Reading the interface between a minibinder and a tetratricopeptide repeat protein

The target is a tetratricopeptide repeat protein from Lentisphaerota, possibly a single domain of it: MTAEERQFLLTAAWLFVRHGQPHRARALVEALTEVDPRDGVSAAALAELMLADGEGFEALKVLRSADFPPELARAEAVLETRALAMTGRSAESTKRWKRFLESRKGRDRSWISQ

The starting binder has 64 residues in four helices: MSFFEIIIGKKSIKELFESMKDFLKKNPEEGKKHIPQLEENVDDMEDPELKKETKKLIKEHKSS

Here is the predicted structure of the unmutated complex.
Amino acid sequence: MTAEERQFLLTAAWLFVRHGQPHRARALVEALTEVDPRDGVSAAALAELMLADGEGFEALKVLRSADFPPELARAEAVLETRALAMTGRSAESTKRWKRFLESRKGRDRSWISQ
Amino acid sequence: MSFFEIIIGKKSIKELFESMKDFLKKNPEEGKKHIPQLEENVDDMEDPELKKETKKLIKEHKSS
């Protein structure tokens, strides 16, 4: 599968969601994740759709199987925090979100104290 | 964080639709799989920019 084909299918899935057809979107994104489970974009898209259906445990599994580059760090944190909360793991959800926030504050502060 | 923001990244809506249009010119079989389903409900879309761009995409596919 080419990068151009992957991008087209991801965009089509997004349009199906915007048209109120999330079942069609999910079929596309499931296929993309099956081809490359480590792709962060398709994993995040699938996790979002799973959370919309109340499938928090499944969303966590998908998120933890993927590699998230720095530009997707916020998306990963938001989705994992939501999945933890949905599955009754509220303390872990709060801790996960605080850890994300602290990692950003620590990095931002390193240049200030000069 | 919406599914939309994950897919769009740094691309605008217009850039995404231009990419879709270019891909469909090379791969019309993908259009036969997906465009009819988009067309079915396009007039019910609430977002005027998305509705406009989706209608253009459908028209370009049918004219190719």

The site is mostly helical. The target presents a hydrophobic stretch that includes Phe8, Leu10, Trp14, Leu15 and Phe16, bordered by Glu4, Glu5, Gln7, Arg18, His19, Gln21 and Arg24. The binder's first helix lies by target Trp14 and Ala45, its second and third flank target Phe8, and its fourth reaches target Arg18. All structures and binding effects here are model predictions, and experiments might show something different.

Edits are always to the binder. Each mutant is made from, and compared with, the reference, meaning the best design so far.

We begin with isoleucine in place of Leu24 and leucine in place of Asn41. This mutant is a better predicted binder. In the second helix, residue 24 stays against target Phe8. In the third, Asn41 only grazes target Gln21, whereas leucine rests against target Phe16, His19 and Gln21. Covering that partly hydrophobic patch plausibly explains the gain, even though binder Gln37 loses a hydrogen bond to target Arg24. Both edits enter the reference.

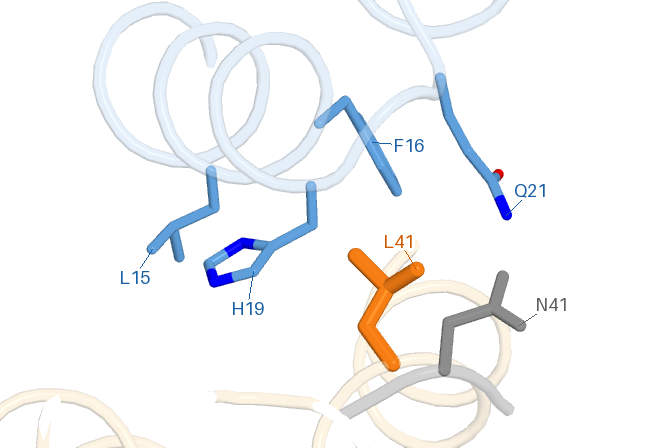
Leucine in place of Asn41 near target Leu15, Phe16, His19 and Gln21, with the old side chain gray, the new one orange and target residues blue. Only one of the repeated predictions is pictured each time, with dashes for its possible hydrogen bonds; the description keeps to bonds found in a majority of the models.

Arginine in place of Lys10, with leucine in place of Gln37, is predicted to impair binding. Loop residue 10 has no lasting hold on the target in either form. Residue 37 keeps target Phe16 and trades Arg24 for Ala12 and Leu28, but the binder settles differently, and its Ile7 and Leu38 leave target Leu10 and Leu15. New hydrophobic contacts may thus come at the expense of existing ones. The reference stands.

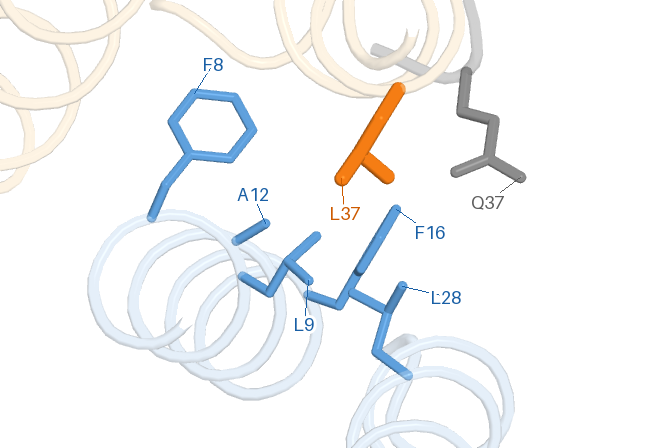
Leucine in place of Gln37 near target Ala12, Phe16 and Leu28, with the old binder laid onto the new pose.

Now take histidine in place of Phe4, arginine in place of Lys11 and lysine in place of Phe23. The result is a far poorer predicted binder and is dropped. It cannot be placed reliably on the target, so only the old contacts can guide us. Phe4 lies against target Trp14, Lys11 brushes target Gln7, and Phe23 covers target Glu4, Glu5 and Phe8. Losing the ring beside Phe8 is one possible cause.

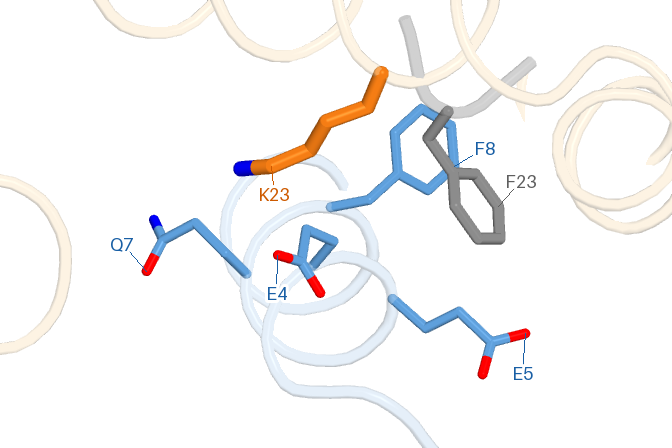
Lysine in place of Phe23, with target Glu4, Glu5, Gln7 and Phe8.

The next mutant has threonine in place of Ile7, leucine in place of Met20, phenylalanine in place of Leu38 and alanine in place of Leu50. It is predicted to impair binding severely, and no dependable complex emerges. In the reference these residues meet, respectively, target Leu10; Phe8, Thr11 and Ala12; Leu15 and Phe16; and Trp14 and Arg18. Reshaping all four helices at once probably spoils the fit, so we keep the reference.

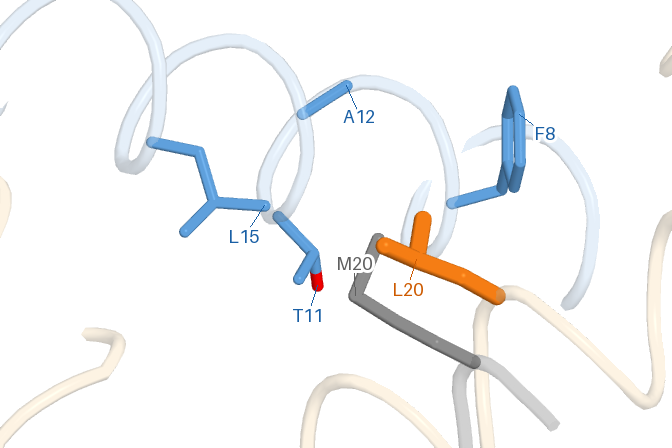
Leucine in place of Met20, with target Phe8, Thr11, Ala12 and Leu15.

Consider lysine in place of Phe4, threonine in place of Ile7, methionine in place of Ile8 and lysine in place of Glu30. Together they are predicted to improve binding. Glu30, in the third helix, sits near the like charge of target Glu5, and lysine turns that repulsion into a salt bridge. In the first helix, Lys4 keeps contact with target Trp14 and Met8 gains it, while Thr7 retains target Leu10 and adds a backbone hydrogen bond to target Gln7. The charge reversal is an attractive explanation, but it is not isolated. All four edits are carried forward.

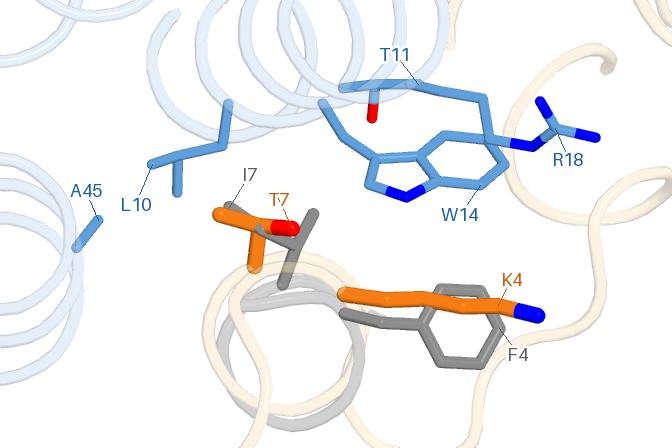
Threonine in place of Ile7 and lysine in place of Phe4, near target Leu10, Thr11 and Trp14.

With leucine in place of Ile24, glutamate in place of Pro36, isoleucine in place of Leu41 and aspartate in place of Glu46, predicted binding is about the same. Residue 24 still meets target Phe8, and residue 36 stays off the interface. Ile41 keeps target Phe16 and Gln21 but loses Leu15, while Asp46, in a loop, forms a salt bridge with target Arg18. Gains and losses may cancel, and the reference is retained.

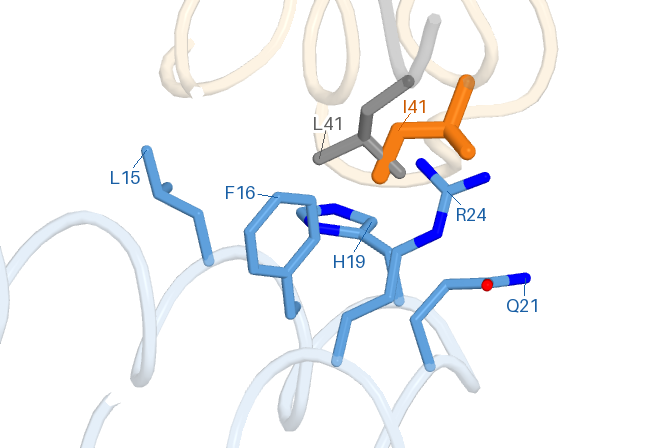
Isoleucine in place of Leu41, with target Leu15, Phe16 and Gln21.

Tyrosine in place of Phe3, tyrosine in place of Phe23, isoleucine in place of Glu40 and histidine in place of Asp47 give a much poorer predicted binder. Phe3 occupies a pocket formed by target Ala13, Trp14, Val17, Ala45, Glu48 and Leu49, and tyrosine loses Ala13, Val17 and Leu49. Tyr23 keeps the old contacts. Ile40 touches target Phe16 and Arg24, but the salt bridges from residue 40 to target Arg24 and from residue 47 to target Arg18 are gone. Either the pocket or the charges could account for the drop, and nothing is kept.

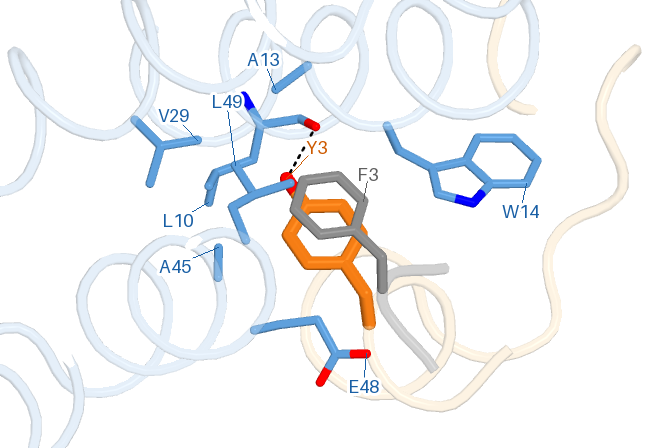
Tyrosine in place of Phe3, with target Ala13, Trp14, Ala45, Glu48 and Leu49.

Another mutant carries glycine in place of Met20, histidine in place of Phe23, valine in place of Ile24 and asparagine in place of Ile35. Its predicted binding is far poorer, with no trustworthy placement, and it is set aside. All four original residues border target Phe8, Ile35 only lightly. Smaller or more polar replacements would leave that ring less covered, and glycine may also weaken the second helix.

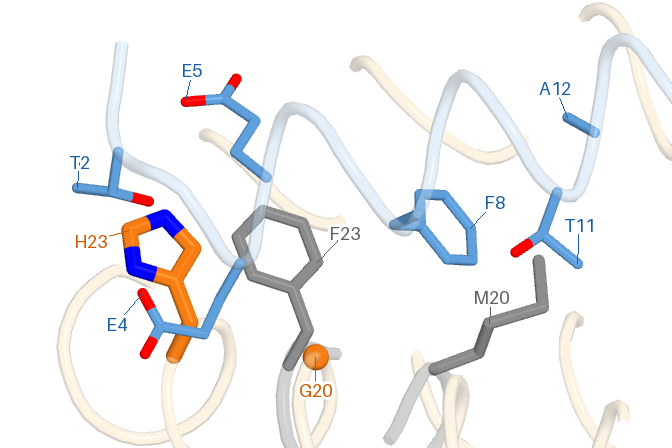
Histidine in place of Phe23 and glycine in place of Met20, near target Glu5, Phe8 and Thr11.

Glutamate in place of Ile35, methionine in place of Leu50 and valine in place of Leu57 are predicted to impair binding greatly. Again the binder's position is unresolved, and the reference holds. Of the three, only Leu50 has substantial contacts, with target Trp14, Leu15 and His19. Methionine may fit there less well, or a charge at residue 35 may disturb the binder's own hydrophobic packing.

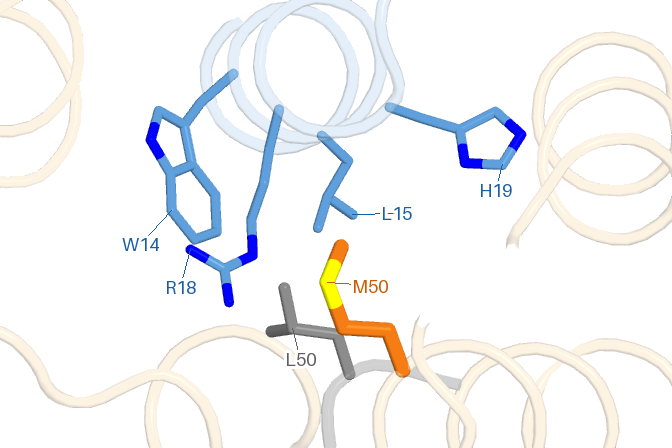
Methionine in place of Leu50, with target Trp14, Leu15, Arg18 and His19.

Leucine in place of Ile24, asparagine in place of Gln37 and leucine in place of Glu53 leave predicted binding essentially unchanged. Residue 24 remains on target Phe8, the shorter amide at 37 still reaches target Phe16, and residue 53 stays clear of the target. The same contacts give the same outcome, and the edits are not adopted.

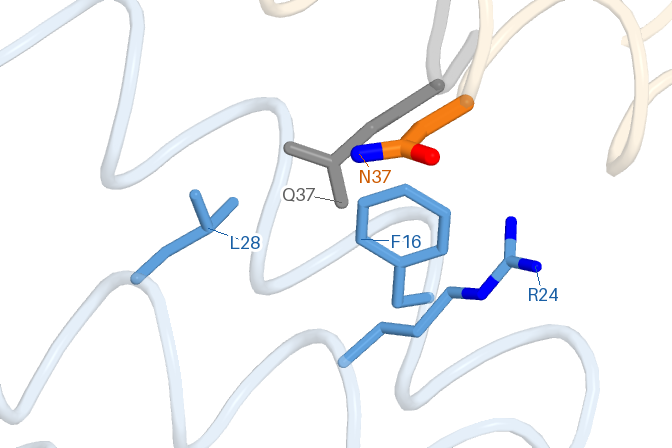
Asparagine in place of Gln37, with target Phe16, Arg24 and Leu28.

Next come leucine in place of Lys4, glycine in place of Ile6 and lysine in place of Leu41. This is a far poorer predicted binder and is discarded. Leu4 adds target Ala13 and Ala45, but Gly6 gives up target Ala44 and Ala45, and Lys41 abandons target Leu15 and Phe16, merely skimming His19 and Gln21. The binder moves, and its Phe3 leaves target Ala13 and Trp14. Removing hydrophobic support from two helices probably outweighs what Leu4 adds.

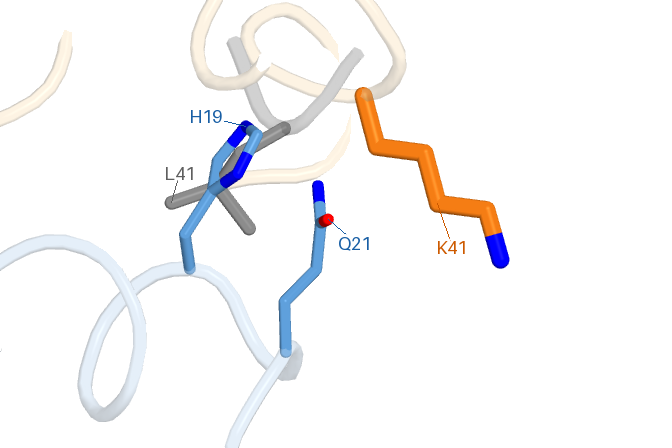
Lysine in place of Leu41 near target His19 and Gln21, with the old binder laid onto the new pose.

Tyrosine in place of Phe3, alanine in place of Lys4 and arginine in place of Leu50 are predicted to impair binding sharply. Tyr3 keeps most of the pocket but misses target Val17, and Ala4 still touches target Trp14. Arg50 loses target Trp14, Leu15 and His19 altogether, perhaps because its charge suits neither that surface nor nearby target Arg18. Binder Met8 also leaves target Trp14. The reference stays.

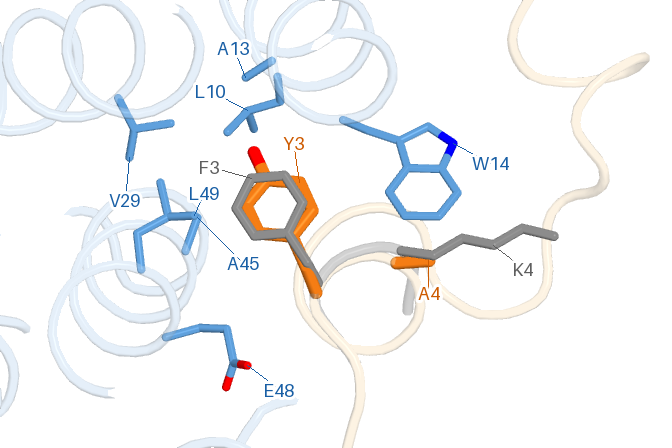
Tyrosine in place of Phe3 and alanine in place of Lys4, near target Ala13, Trp14, Ala45 and Leu49.

A mutant with isoleucine in place of Thr7, isoleucine in place of Leu41 and aspartate in place of Glu46 is neither a better nor a poorer predicted binder. Ile7 keeps target Leu10 and exchanges the backbone hydrogen bond to target Gln7 for contact with Trp14. As before, Ile41 loses target Leu15 and Asp46 pairs with target Arg18. These look like even trades, and none is carried forward.

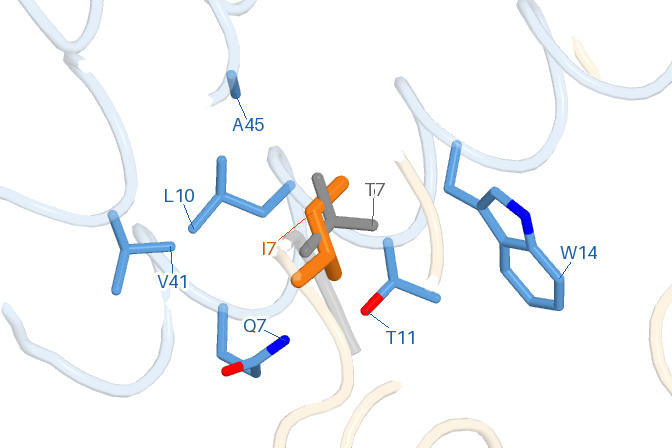
Isoleucine in place of Thr7, with target Gln7, Leu10 and Trp14.

Now pair tryptophan in place of Leu41 with aspartate in place of Glu46. The mutant is a much poorer predicted binder and is not kept. Trp41 spreads over target Phe16, His19, Gln21 and Arg24, yet both it and binder Leu50 lose target Leu15, and Asp46 only brushes target Arg18. Since Asp46 appears in two neutral mutants, tryptophan is the likelier cause. Its ring may be too bulky for the two surfaces to close around it.

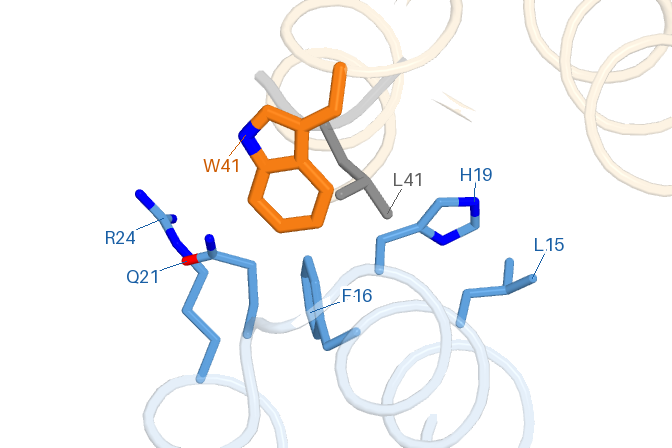
Tryptophan in place of Leu41, with target Leu15, Phe16, His19, Gln21 and Arg24.

Methionine in place of Leu16, glutamate in place of Phe23, arginine in place of Lys30 and glutamate in place of Asp47 are predicted to impair binding heavily. Met16 adds target Thr11, and Arg30 preserves the salt bridge to target Glu5. However, Glu23 loses target Phe8 and brings a negative charge close to target Glu4, while Glu47, despite its unchanged charge, no longer pairs with target Arg18. These two changes are the likeliest causes, and the reference remains.

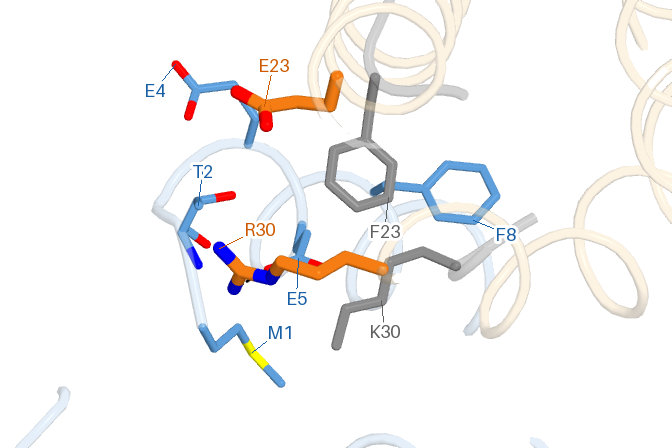
Glutamate in place of Phe23 and arginine in place of Lys30, near target Glu4, Glu5 and Phe8.

Take lysine in place of Leu16, valine in place of Ile35 and aspartate in place of Lys56. This combination is a better predicted binder. In the second helix, Leu16 simply leans on target Gln7, whereas lysine donates a hydrogen bond to it, although the one from binder Thr7 disappears. Val35 stays at the edge of target Phe8 and Asp56 is away from the target, but binder Leu38 and Leu57 now reach Phe8. A better polar match and closer packing may both contribute. All three edits join the reference.

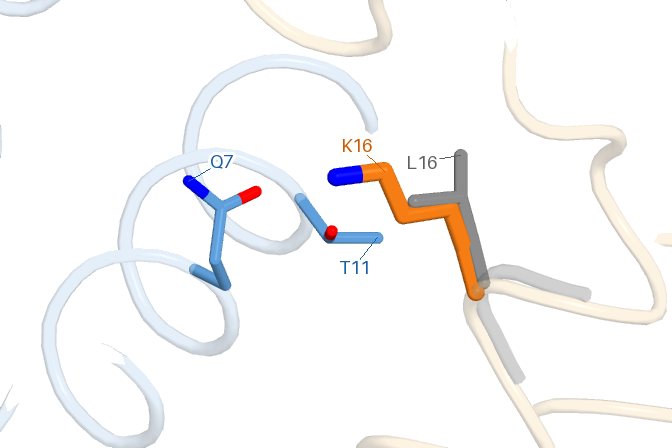
Lysine in place of Leu16, with target Gln7 and Thr11.

With leucine in place of Met1, histidine in place of Phe23 and tyrosine in place of Gln37, predicted binding is little changed. Leu1 adds target Val78 and Leu79, and Tyr37 adds target Leu9 and Leu28, while binder Leu57 slips off target Phe8. His23 retains target Glu4, Glu5 and Phe8, which suggests that another flat ring can serve here. The wider contact brings no evident gain, so the reference is unchanged.

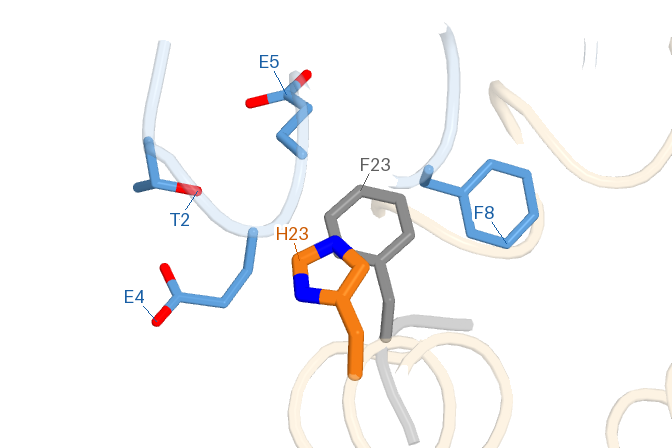
Histidine in place of Phe23, with target Glu4, Glu5 and Phe8.

Leucine in place of Thr7, tryptophan in place of Met20, lysine in place of Phe23 and glutamate in place of Ile24 make a far poorer predicted binder, with no reliable bound arrangement. Thr7 touches target Leu10 in the reference, and the other three surround target Phe8. A bulky ring and two charges probably disrupt that enclosure, and the edits are dropped.

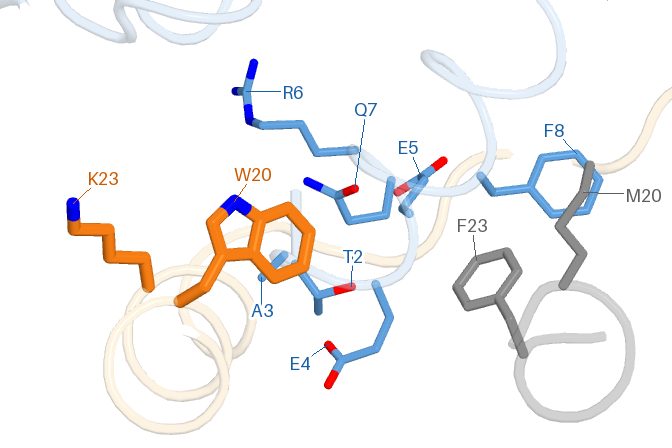
Tryptophan in place of Met20 and lysine in place of Phe23 near target Glu4, Glu5 and Phe8, with the mutant laid onto the earlier design's pose.

The best design overall is the current reference, which carries Lys4, Thr7, Met8, Lys16, Ile24, Lys30, Val35, Leu41 and Asp56. It is a far better predicted binder than the start, with a confidently modelled interface: MSFKEITMGKKSIKEKFESMKDFIKKNPEKGKKHVPQLEELVDDMEDPELKKETKDLIKEHKSS

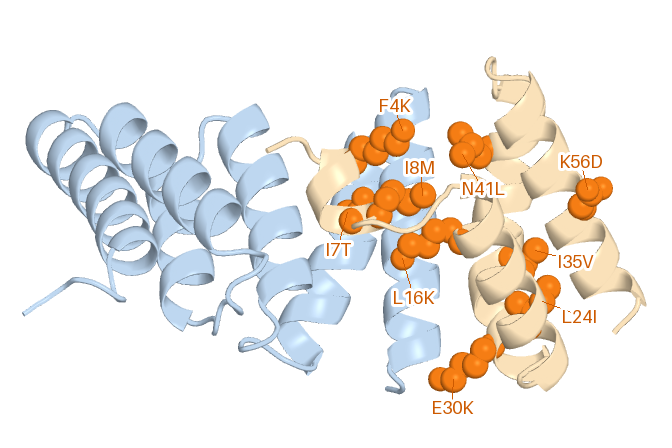
The whole final complex, with the target pale blue, the binder pale orange and side chains that differ from the start as orange spheres.

For this target, the predictions favor well-fitted hydrophobic side chains around its exposed aromatic residues. Binder Phe3 fills the pocket beside target Trp14, supported by binder Ile6 and Met8, and binder Leu50 covers target Trp14, Leu15 and His19. Target Phe8 is best surrounded by binder Met20, Leu38, isoleucine or leucine at 24, and a ring at 23, either phenylalanine or histidine. Target Phe16 favors a medium aliphatic side chain at binder position 41.

At the rim, the predictions favor complementary polar groups: binder Lys30 for target Glu5, Lys16 for target Gln7, Glu40 for target Arg24 and Asp47 for target Arg18. They argue against tryptophan or lysine at binder position 41, a charge at 23, tyrosine at 3, and replacing Met20, Asp47 or Leu50. Because these edits all come in combinations, each preference is an inference, but together they suggest that fit and charge matching matter more than simply touching more of the target.